# Nanobody substitutions against a bacterial HIRAN domain-containing protein

Our target was a bacterial HIRAN domain-containing protein: MSHEIIPVSPELLALIGTEGINALGLPKREIFLLDIVVAGTSFCPIVQELYPTLLPDTVLRMVRQPPNEHDENAIAIYYEEHRIGYVPQELNLVISRLMDAGKEFYARVVQVKKIHEWVRISAKLFMIE

We started from this nanobody, numbered sequentially along its chain: QVQLVESGGGLVQAGGSLRLSCAASGSTFSRIIVGWYRQAPGKQRDFLAVIYPGGSTDYADSVKGRFTISRDNAKNTAYLQMNSLKVEDTAVYYCAANAFGSGDGPYWGQGTQVTVSS

The two are predicted to dock like this:
């Protein structure tokens, strides 16, 4: 298979050196891991006000908690500055170990439904390489 | 999997106090998050307070400073101490609970009526 060779400017070549691609600010790869339902949304005060703003694909932060009062592997989920819940406890062991080893994670909202008083937030979890 | 029974509601004069109780059974209480909500006639159920298994708490702004949530793990019971009650606090009060880290919706009690008269 033949490929057309496109000339590259000297300025662009200087940027592509050992760290040139990173100097362009290109995103790292993201790896989809699993789907979750955010745990404990009924116990986060702000969720009843916030939930209408959690549109599909909204980015959520995953924050590794220090060993704490109720789960040594706890991973909190934030929208902006507000905690909205946690990664489910039955799913957080491997993820917490990887976060402790320096791997970066985030989540994206899939769907938000209010079922009576329960705000059910489903999300996809991603690791960034 | 958790059964909840609220008690302690009643009629109280404005400025008075009441303590509500939420007795839990069916699960290990020491691993349970407990929250309180209330519902006034014609309104949606509003969050009031939460207490986590380790004892940390949080409150809705509307009740911060007047209401205190606590727990007694030996009695499998959570409490809501309500001080400086106002007529606007009149509502049915519900406790909600779930195991920490559960992706399921919470379990609810049947509610207890609090009526604050002027």
């Amino acid at each position: 298979m033949s490929h057309e060779i496109i000339p590259v400017s000297p300025e662009l070549l200087a940027l592509i050196g050992t760290e040139g691609i990173n100097a362009l600010g290109l995103p790292k790869r993201e790896i989809f891991l699993l789907d979750i339902v955010v745990a404990g949304t009924s116990f986060c005060p702000i969720v009843q006000e916030l939930y209408p703003t959690l549109l599909p694909d909204t980015v959520l932060r995953m924050v590794r908690q220090p060993p704490n009062e109720h789960d040594e592997n706890a991973i909190a989920i934030y929208y902006e500055e507000h905690r909205i819940g946690y990664v489910p406890q039955e799913l957080n062991l491997v993820i917490s170990r990887l976060m402790d080893a320096g791997k970066e994670f985030y989540a994206r909202v899939v769907q938000v439904k209010k079922i009576h008083e329960w705000v059910r937030i489903s999300a996809k979890l991603f690791m960034i390489e | 999997q958790v059964q909840l029974v609220e008690s302690g509601g009643g009629l109280v004069q404005a400025g008075g106090s009441l303590r509500l109780s939420c007795a839990a059974s069916g699960s290990t209480f020491s691993r349970i998050i407990v929250g309180w909500y209330r519902q006034a006639p014609g309104k949606q159920r509003d969050f009031l307070a939460v207490i986590y298994p380790g004892g940390s708490t949080d409150y809705a702004d509307s009740v911060k400073g007047r209401f205190t949530i606590s727990r007694d793990n030996a009695k499998n019971t959570a409490y809501l101490q309500m001080n400086s009650l106002k007529v606007e606090d009149t509502a049915v009060y519900y406790c909600a609970a779930n195991a920490f880290g559960s992706g399921d919706g919470p379990y609810w009690g049947q509610g207890t009526q609090v009526t604050v008269s002027s």

Every structure and binding effect you will meet here was computed, and none was measured.

## Step 1: Gly101Asn

We began in the nanobody's CDR3, where Gly101 made a backbone-to-backbone hydrogen bond with target Gln89. With Gly101Asn, the design ranked far worse, and we kept the original. No reliable binding pose emerged. Perhaps that close approach needed glycine's small size or its unusual backbone angles.

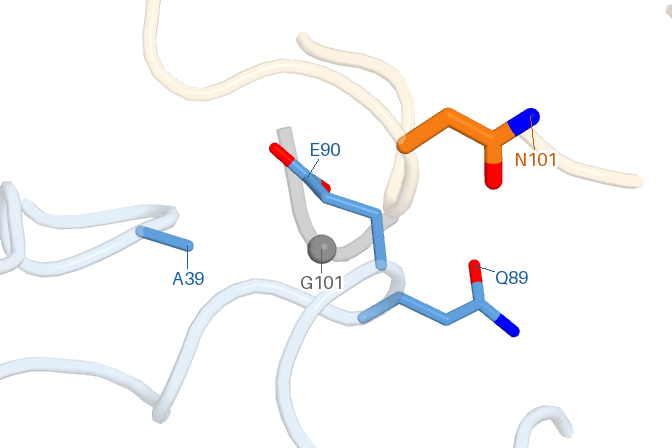
Gly101Asn is overlaid on the earlier pose near Ala39, Gln89 and Glu90, with the old residue gray, the new one orange and the target blue. These views use one predicted model apiece and draw its polar contacts as dashes; a bond that most other predictions lack is treated as absent in the text.

## Step 2: Ile33Val

In CDR1, Ile33 rested against target Phe43. Ile33Val ranked better and became the best design so far. Valine touched the same ring, so the contacts did not explain the gain, though a slightly smaller hydrophobic side chain may have fitted more comfortably.

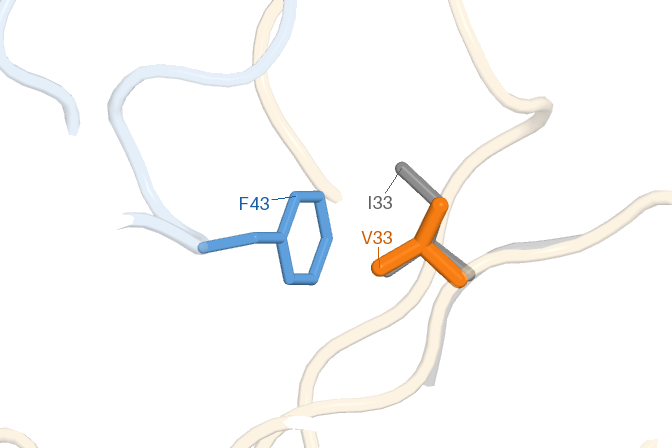
Ile33Val is shown beside target Phe43.

## Step 3: Gly103Ala and Pro106Phe

Next came a pair in CDR3. Gly103 only grazed target Val37, Ala39 and Trp118, while Pro106 lay against target Ser42, Phe43 and Trp118. Together, Gly103Ala and Pro106Phe were expected to reduce affinity sharply, and both were dropped. The complex could not be modelled with confidence. A bulky ring may have crowded proline's site, but this step could not separate the substitutions.

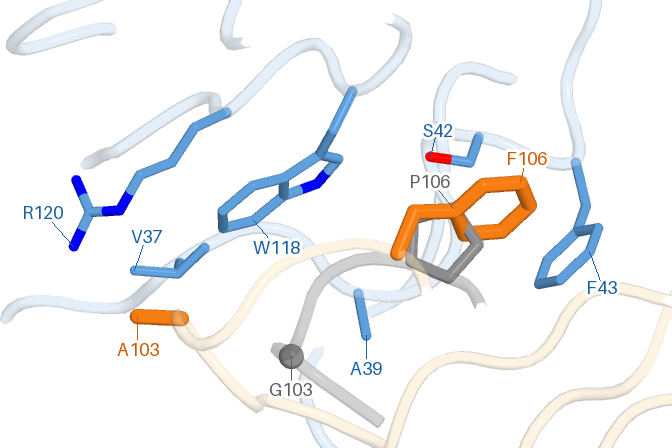
Gly103Ala and Pro106Phe appear with target Val37, Ala39, Ser42, Phe43, Trp118 and Arg120.

## Step 4: Asp58Glu and Gly105Pro

Asp58, in CDR2, touched target Pro45, and Gly105, in CDR3, brushed target Trp118. The combination of Asp58Glu and Gly105Pro ranked better, so both were carried forward.

Glu58 kept the Pro45 contact and, being longer, reached a salt bridge with target Arg83. Pro105 settled against Trp118 and may have stiffened the loop. The nanobody's Ala96 also regained a contact with target Phe43 seen in the starting design. Either substitution, or both, could have supplied the gain.

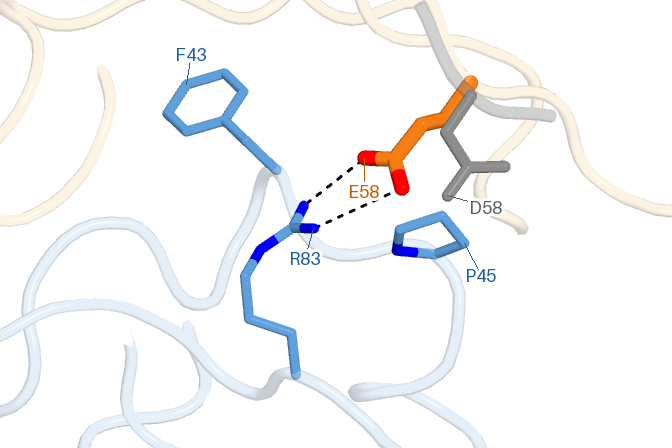
Asp58Glu is drawn with target Phe43, Pro45 and Arg83.

## Step 5: Val33Phe

Back in CDR1, Val33 sat against target Phe43. What would an aromatic ring do there? Val33Phe ranked worse, and valine stayed. Phe33 still touched Phe43, but the nanobody's Tyr52 lost its hydrogen bond to that residue's backbone. The larger ring probably disturbed the local fit, consistent with valine having outranked isoleucine.

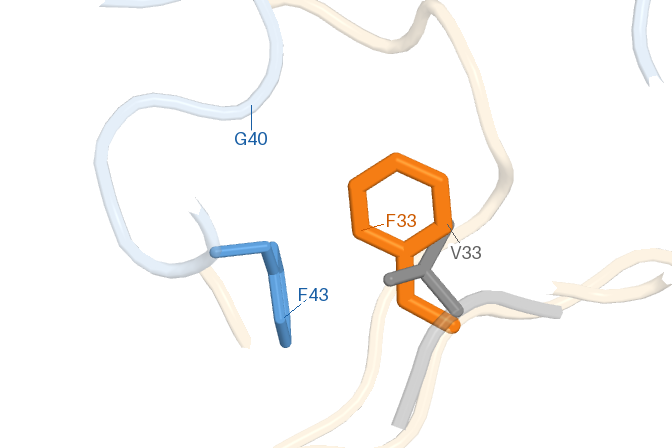
Val33Phe is seen near target Gly40 and Phe43.

## Step 6: Pro106Asn

Here Pro106, nestled against target Ser42, Phe43 and Trp118, was changed alone. Pro106Asn was expected to reduce affinity greatly and was set aside. The prediction gave no dependable pose. Proline likely supplied both a constrained backbone and a compact nonpolar surface for those aromatic rings, and asparagine offered neither.

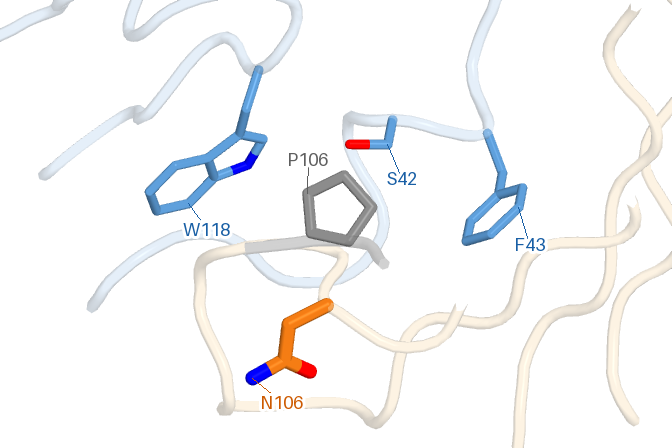
Pro106Asn is shown with target Ser42, Phe43 and Trp118.

## Step 7: Gly103Pro

Gly103 in CDR3 had only glancing contact with target Val37, Ala39 and Trp118. Gly103Pro was expected to enhance affinity, giving us a new best design so far. The proline ring packed against target Val37 and Pro88. It plausibly covered that nonpolar patch while restricting the loop's motion.

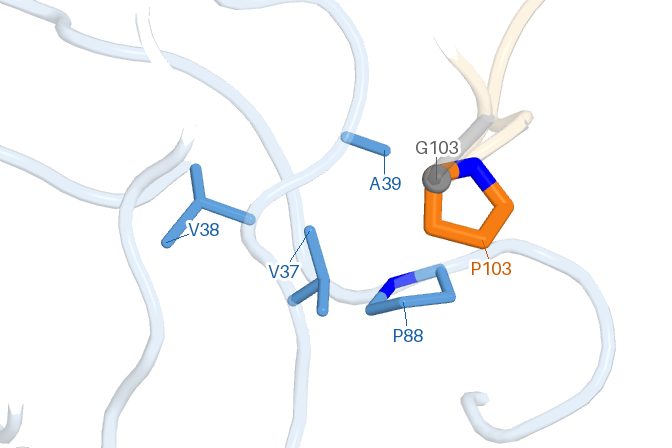
Gly103Pro appears beside target Val37, Val38, Ala39 and Pro88.

## Step 8: Glu58Gln

Recall that the nanobody's Glu58 touched target Pro45 and formed a salt bridge with target Arg83. Glu58Gln left the ranking essentially unchanged, and glutamate remained. Glutamine kept the Pro45 contact and hydrogen-bonded to Arg83, so the negative charge appeared dispensable in a polar side chain of this length.

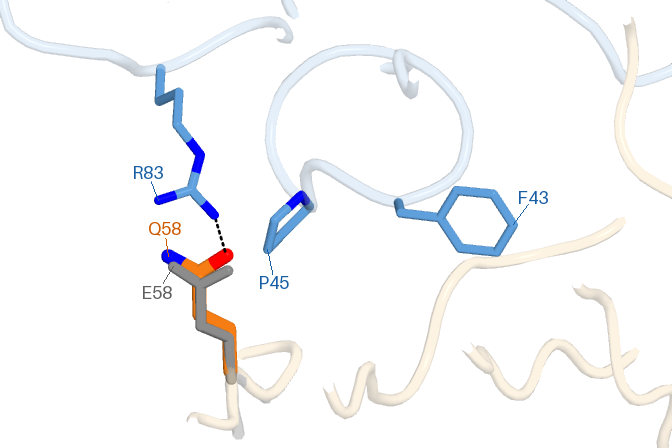
Glu58Gln is drawn with target Phe43, Pro45 and Arg83.

## Step 9: Tyr52Ser

Tyr52, in CDR2, hydrogen-bonded to target Arg83 and to the backbone of target Phe43. Tyr52Ser ranked about level with the best design so far and was not adopted. Yet serine made no lasting contact with the target. Those bonds may have contributed little overall, as can happen when water makes an equally good partner.

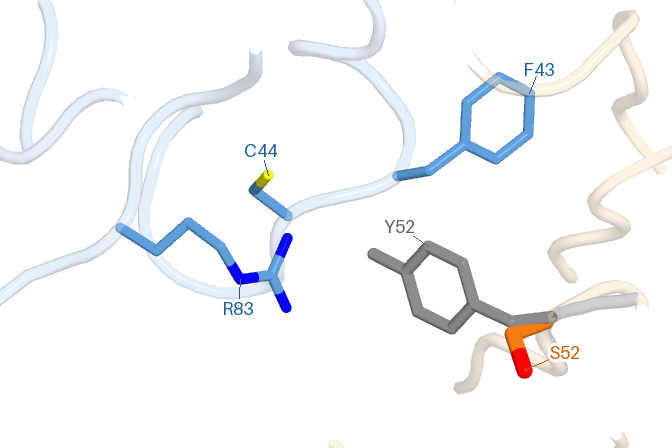
Tyr52Ser is seen with target Phe43, Cys44 and Arg83.

## Step 10: Gly54Gln

Nearby in CDR2, Gly54 just brushed target His70. Gly54Gln was expected to leave affinity much as it was, so we kept glycine. The new side chain lay against target Glu69 and His70, but this added polar contact evidently brought no clear benefit.

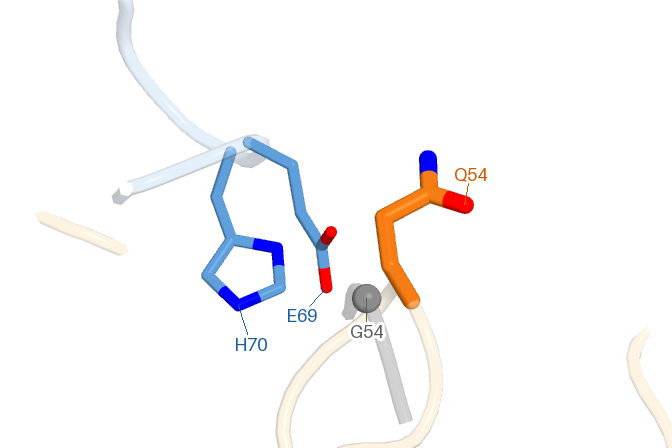
Gly54Gln is shown next to target Glu69 and His70.

## Step 11: Val50Leu and Phe100Gln

Val50 in CDR2 touched target Phe43, and Phe100 in CDR3 spread across target His70, Asp71, Ala74 and Tyr86. Making Val50Leu and Phe100Gln together produced a design that ranked worse, and neither was kept.

Leu50 reached target Pro45 as well as Phe43, while the nanobody's Glu58 lost Pro45 and its Ala96 lost Phe43. Gln100 retained only Tyr86, adding a hydrogen bond to it. Crowding by leucine and loss of the broad aromatic surface were both plausible causes.

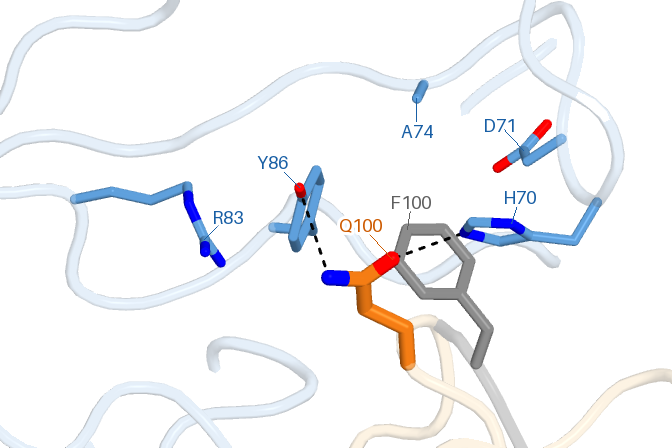
Phe100Gln appears with target His70, Asp71, Ala74, Arg83 and Tyr86.

## Step 12: Val34Thr and Tyr52Asp

Val34 in CDR1 scarcely touched target Phe43, while Tyr52 still had its hydrogen bonds to target Arg83 and the Phe43 backbone. Val34Thr with Tyr52Asp made no real difference to the ranking, and we moved on without them. Thr34 stayed marginal, and Asp52 found no stable partner, even in Arg83. Again, the tyrosine looked replaceable.

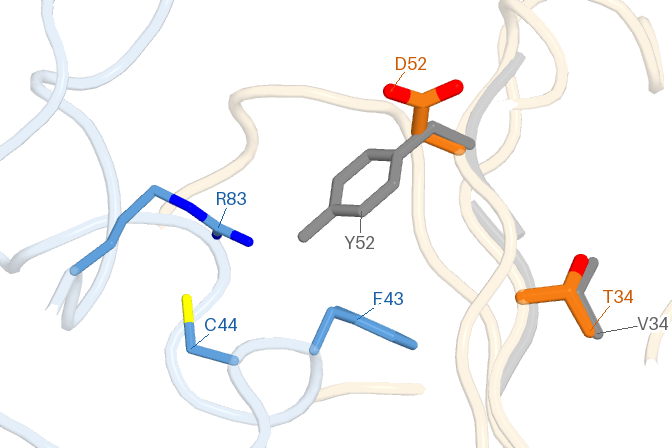
Val34Thr and Tyr52Asp are drawn with target Phe43, Cys44 and Arg83.

## Step 13: Pro103Leu and Pro106Ala

In CDR3, Pro103 lay on target Val37 and Pro88, and Pro106 on target Ser42, Phe43 and Trp118. The design with Pro103Leu and Pro106Ala ranked much worse, so both prolines stayed. Its placement on the target was uncertain. The loop may have lost its shape, and given step 6, replacing Pro106 might have been enough.

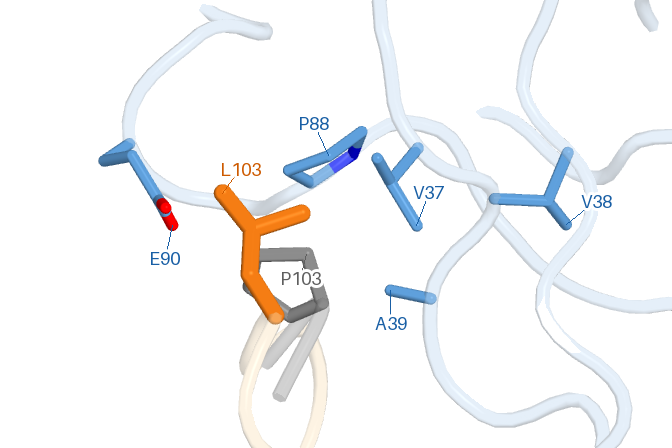
Pro103Leu is shown among target Val37, Val38, Ala39, Pro88 and Glu90.

## Step 14: Gly35Arg

Gly35, in CDR1, made only faint contact with target Phe43. For Gly35Arg the expected result was a large reduction in affinity, and glycine was retained.

Arginine did make contacts, lying against target Ser42 and Phe43 and hydrogen-bonding to Ser42. The nanobody's Tyr52 and Phe100 also gained packing with Phe43. But its Val50 lost Phe43, Tyr52 lost the bond to that residue's backbone, and Glu58 lost target Pro45. The long, charged side chain probably took up room that Phe43 needed.

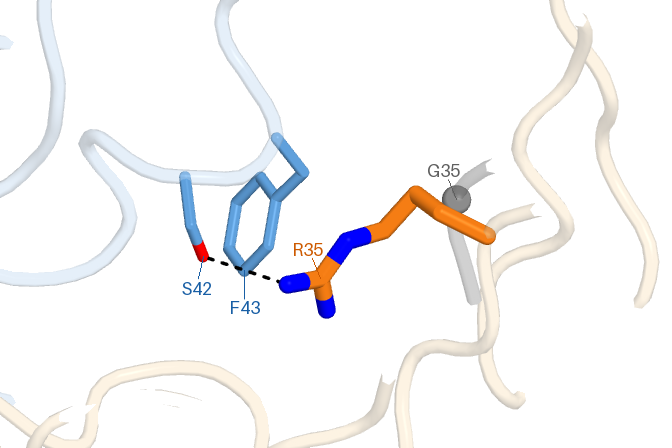
Gly35Arg is seen beside target Ser42 and Phe43.

## Step 15: Ala96Ser and Asp104Thr

Within CDR3, Ala96 touched target Phe43, and Asp104 skimmed target Trp118. Ala96Ser and Asp104Thr together ranked much the same and were not taken forward. Ser96 had little contact with Phe43, Thr104 remained peripheral, and the nanobody's Pro103 picked up target Ala39. These shifts may have been minor, or may have offset each other.

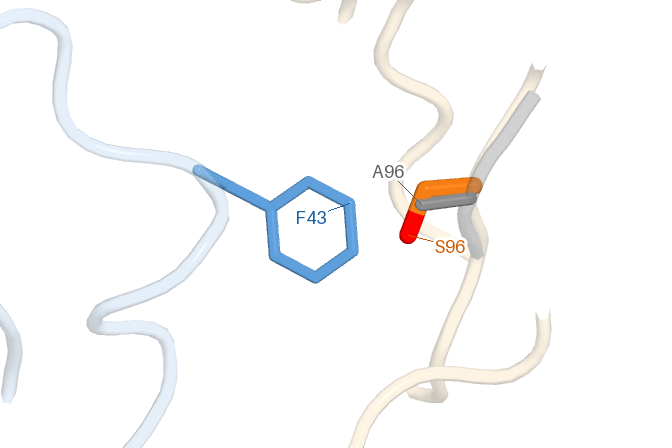
Ala96Ser is drawn with target Phe43.

## Step 16: Asp104Leu

Asp104, at the fringe of target Trp118, was then changed by itself. Asp104Leu brought no appreciable change in expected affinity, and aspartate stayed. Leucine hardly touched Trp118 either, so its hydrophobic surface apparently went unused.

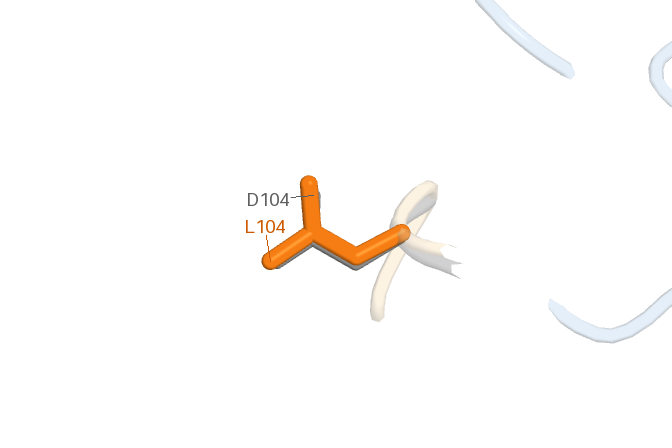
Asp104Leu is shown with no target residue close enough to draw.

## Step 17: Asp104Gly

Asp104Gly removed the same side chain that skimmed target Trp118. The ranking held about steady, and the best design so far stood. Glycine also only grazed Trp118, suggesting that this position depended little on size or charge.

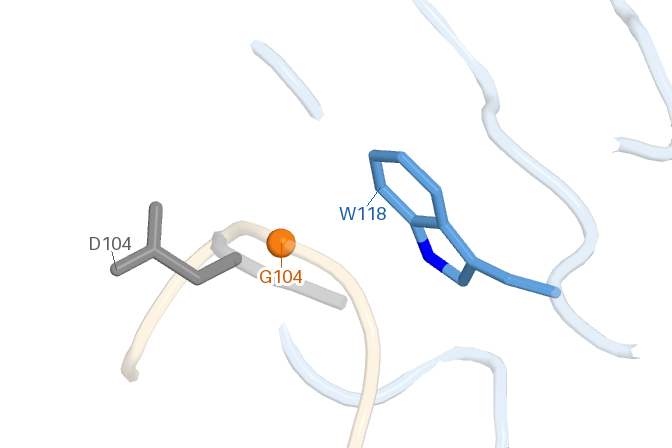
Asp104Gly appears near target Trp118.

## Step 18: Ala99Val

Ala99 in CDR3 had no consistent contact with the target. Ala99Val ranked neither clearly better nor worse and was not kept. Valine gained no steady contact either, presumably because this side chain was poorly placed to reach the target.

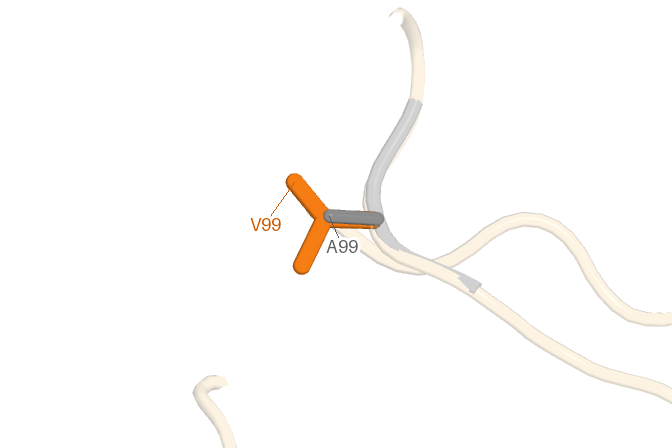
Ala99Val is shown with no target residue within drawing range.

## What the predictions favored

The best design overall came from step 7 and carried Ile33Val, Asp58Glu, Gly103Pro and Gly105Pro. It ranked far better than the start, with a confidently predicted interface.

Here is its sequence: QVQLVESGGGLVQAGGSLRLSCAASGSTFSRIVVGWYRQAPGKQRDFLAVIYPGGSTEYADSVKGRFTISRDNAKNTAYLQMNSLKVEDTAVYYCAANAFGSPDPPYWGQGTQVTVSS

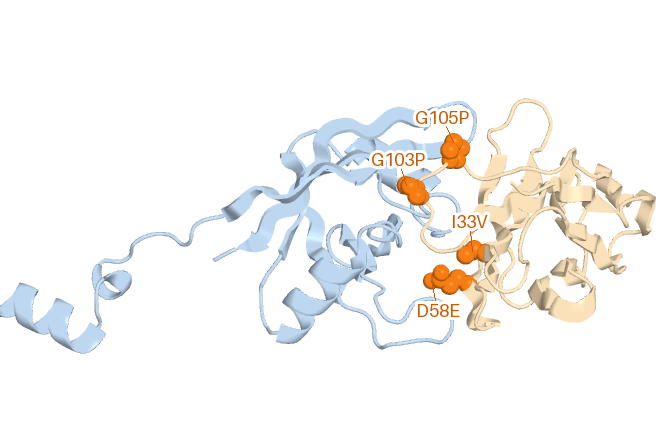
The whole final complex is shown with the target pale blue, the nanobody pale orange and the substituted side chains as orange spheres.

So what did this target want? The predictions favored a snug, largely nonpolar cradle for its Phe43, built from the nanobody's Val33, Phe47, Val50, Ala96, Asn98 and Pro106, with Gly35 leaving room. In CDR3, they favored glycine at 101 for the backbone bond to target Gln89, proline at 103 against target Val37 and Pro88, and above all proline at 106.

Other preferences rested partly on paired substitutions: Pro105 against target Trp118, Phe100 across the target's His70 and Tyr86 patch, and a polar side chain at 58 long enough to reach target Arg83, whether glutamate or glutamine. Framework contacts from Tyr37 to target Ser42, and from Arg45 and Trp108 to target Glu117, persisted but were never tested.

Nanobody positions 52, 54, 99 and 104 tolerated the changes tried without clear gain. What the predictions argued against was bulk at 33 or 35, and giving up Gly101 or Pro106. They favored compact side chains that left space for target Phe43, and a CDR3 likely held in shape by prolines.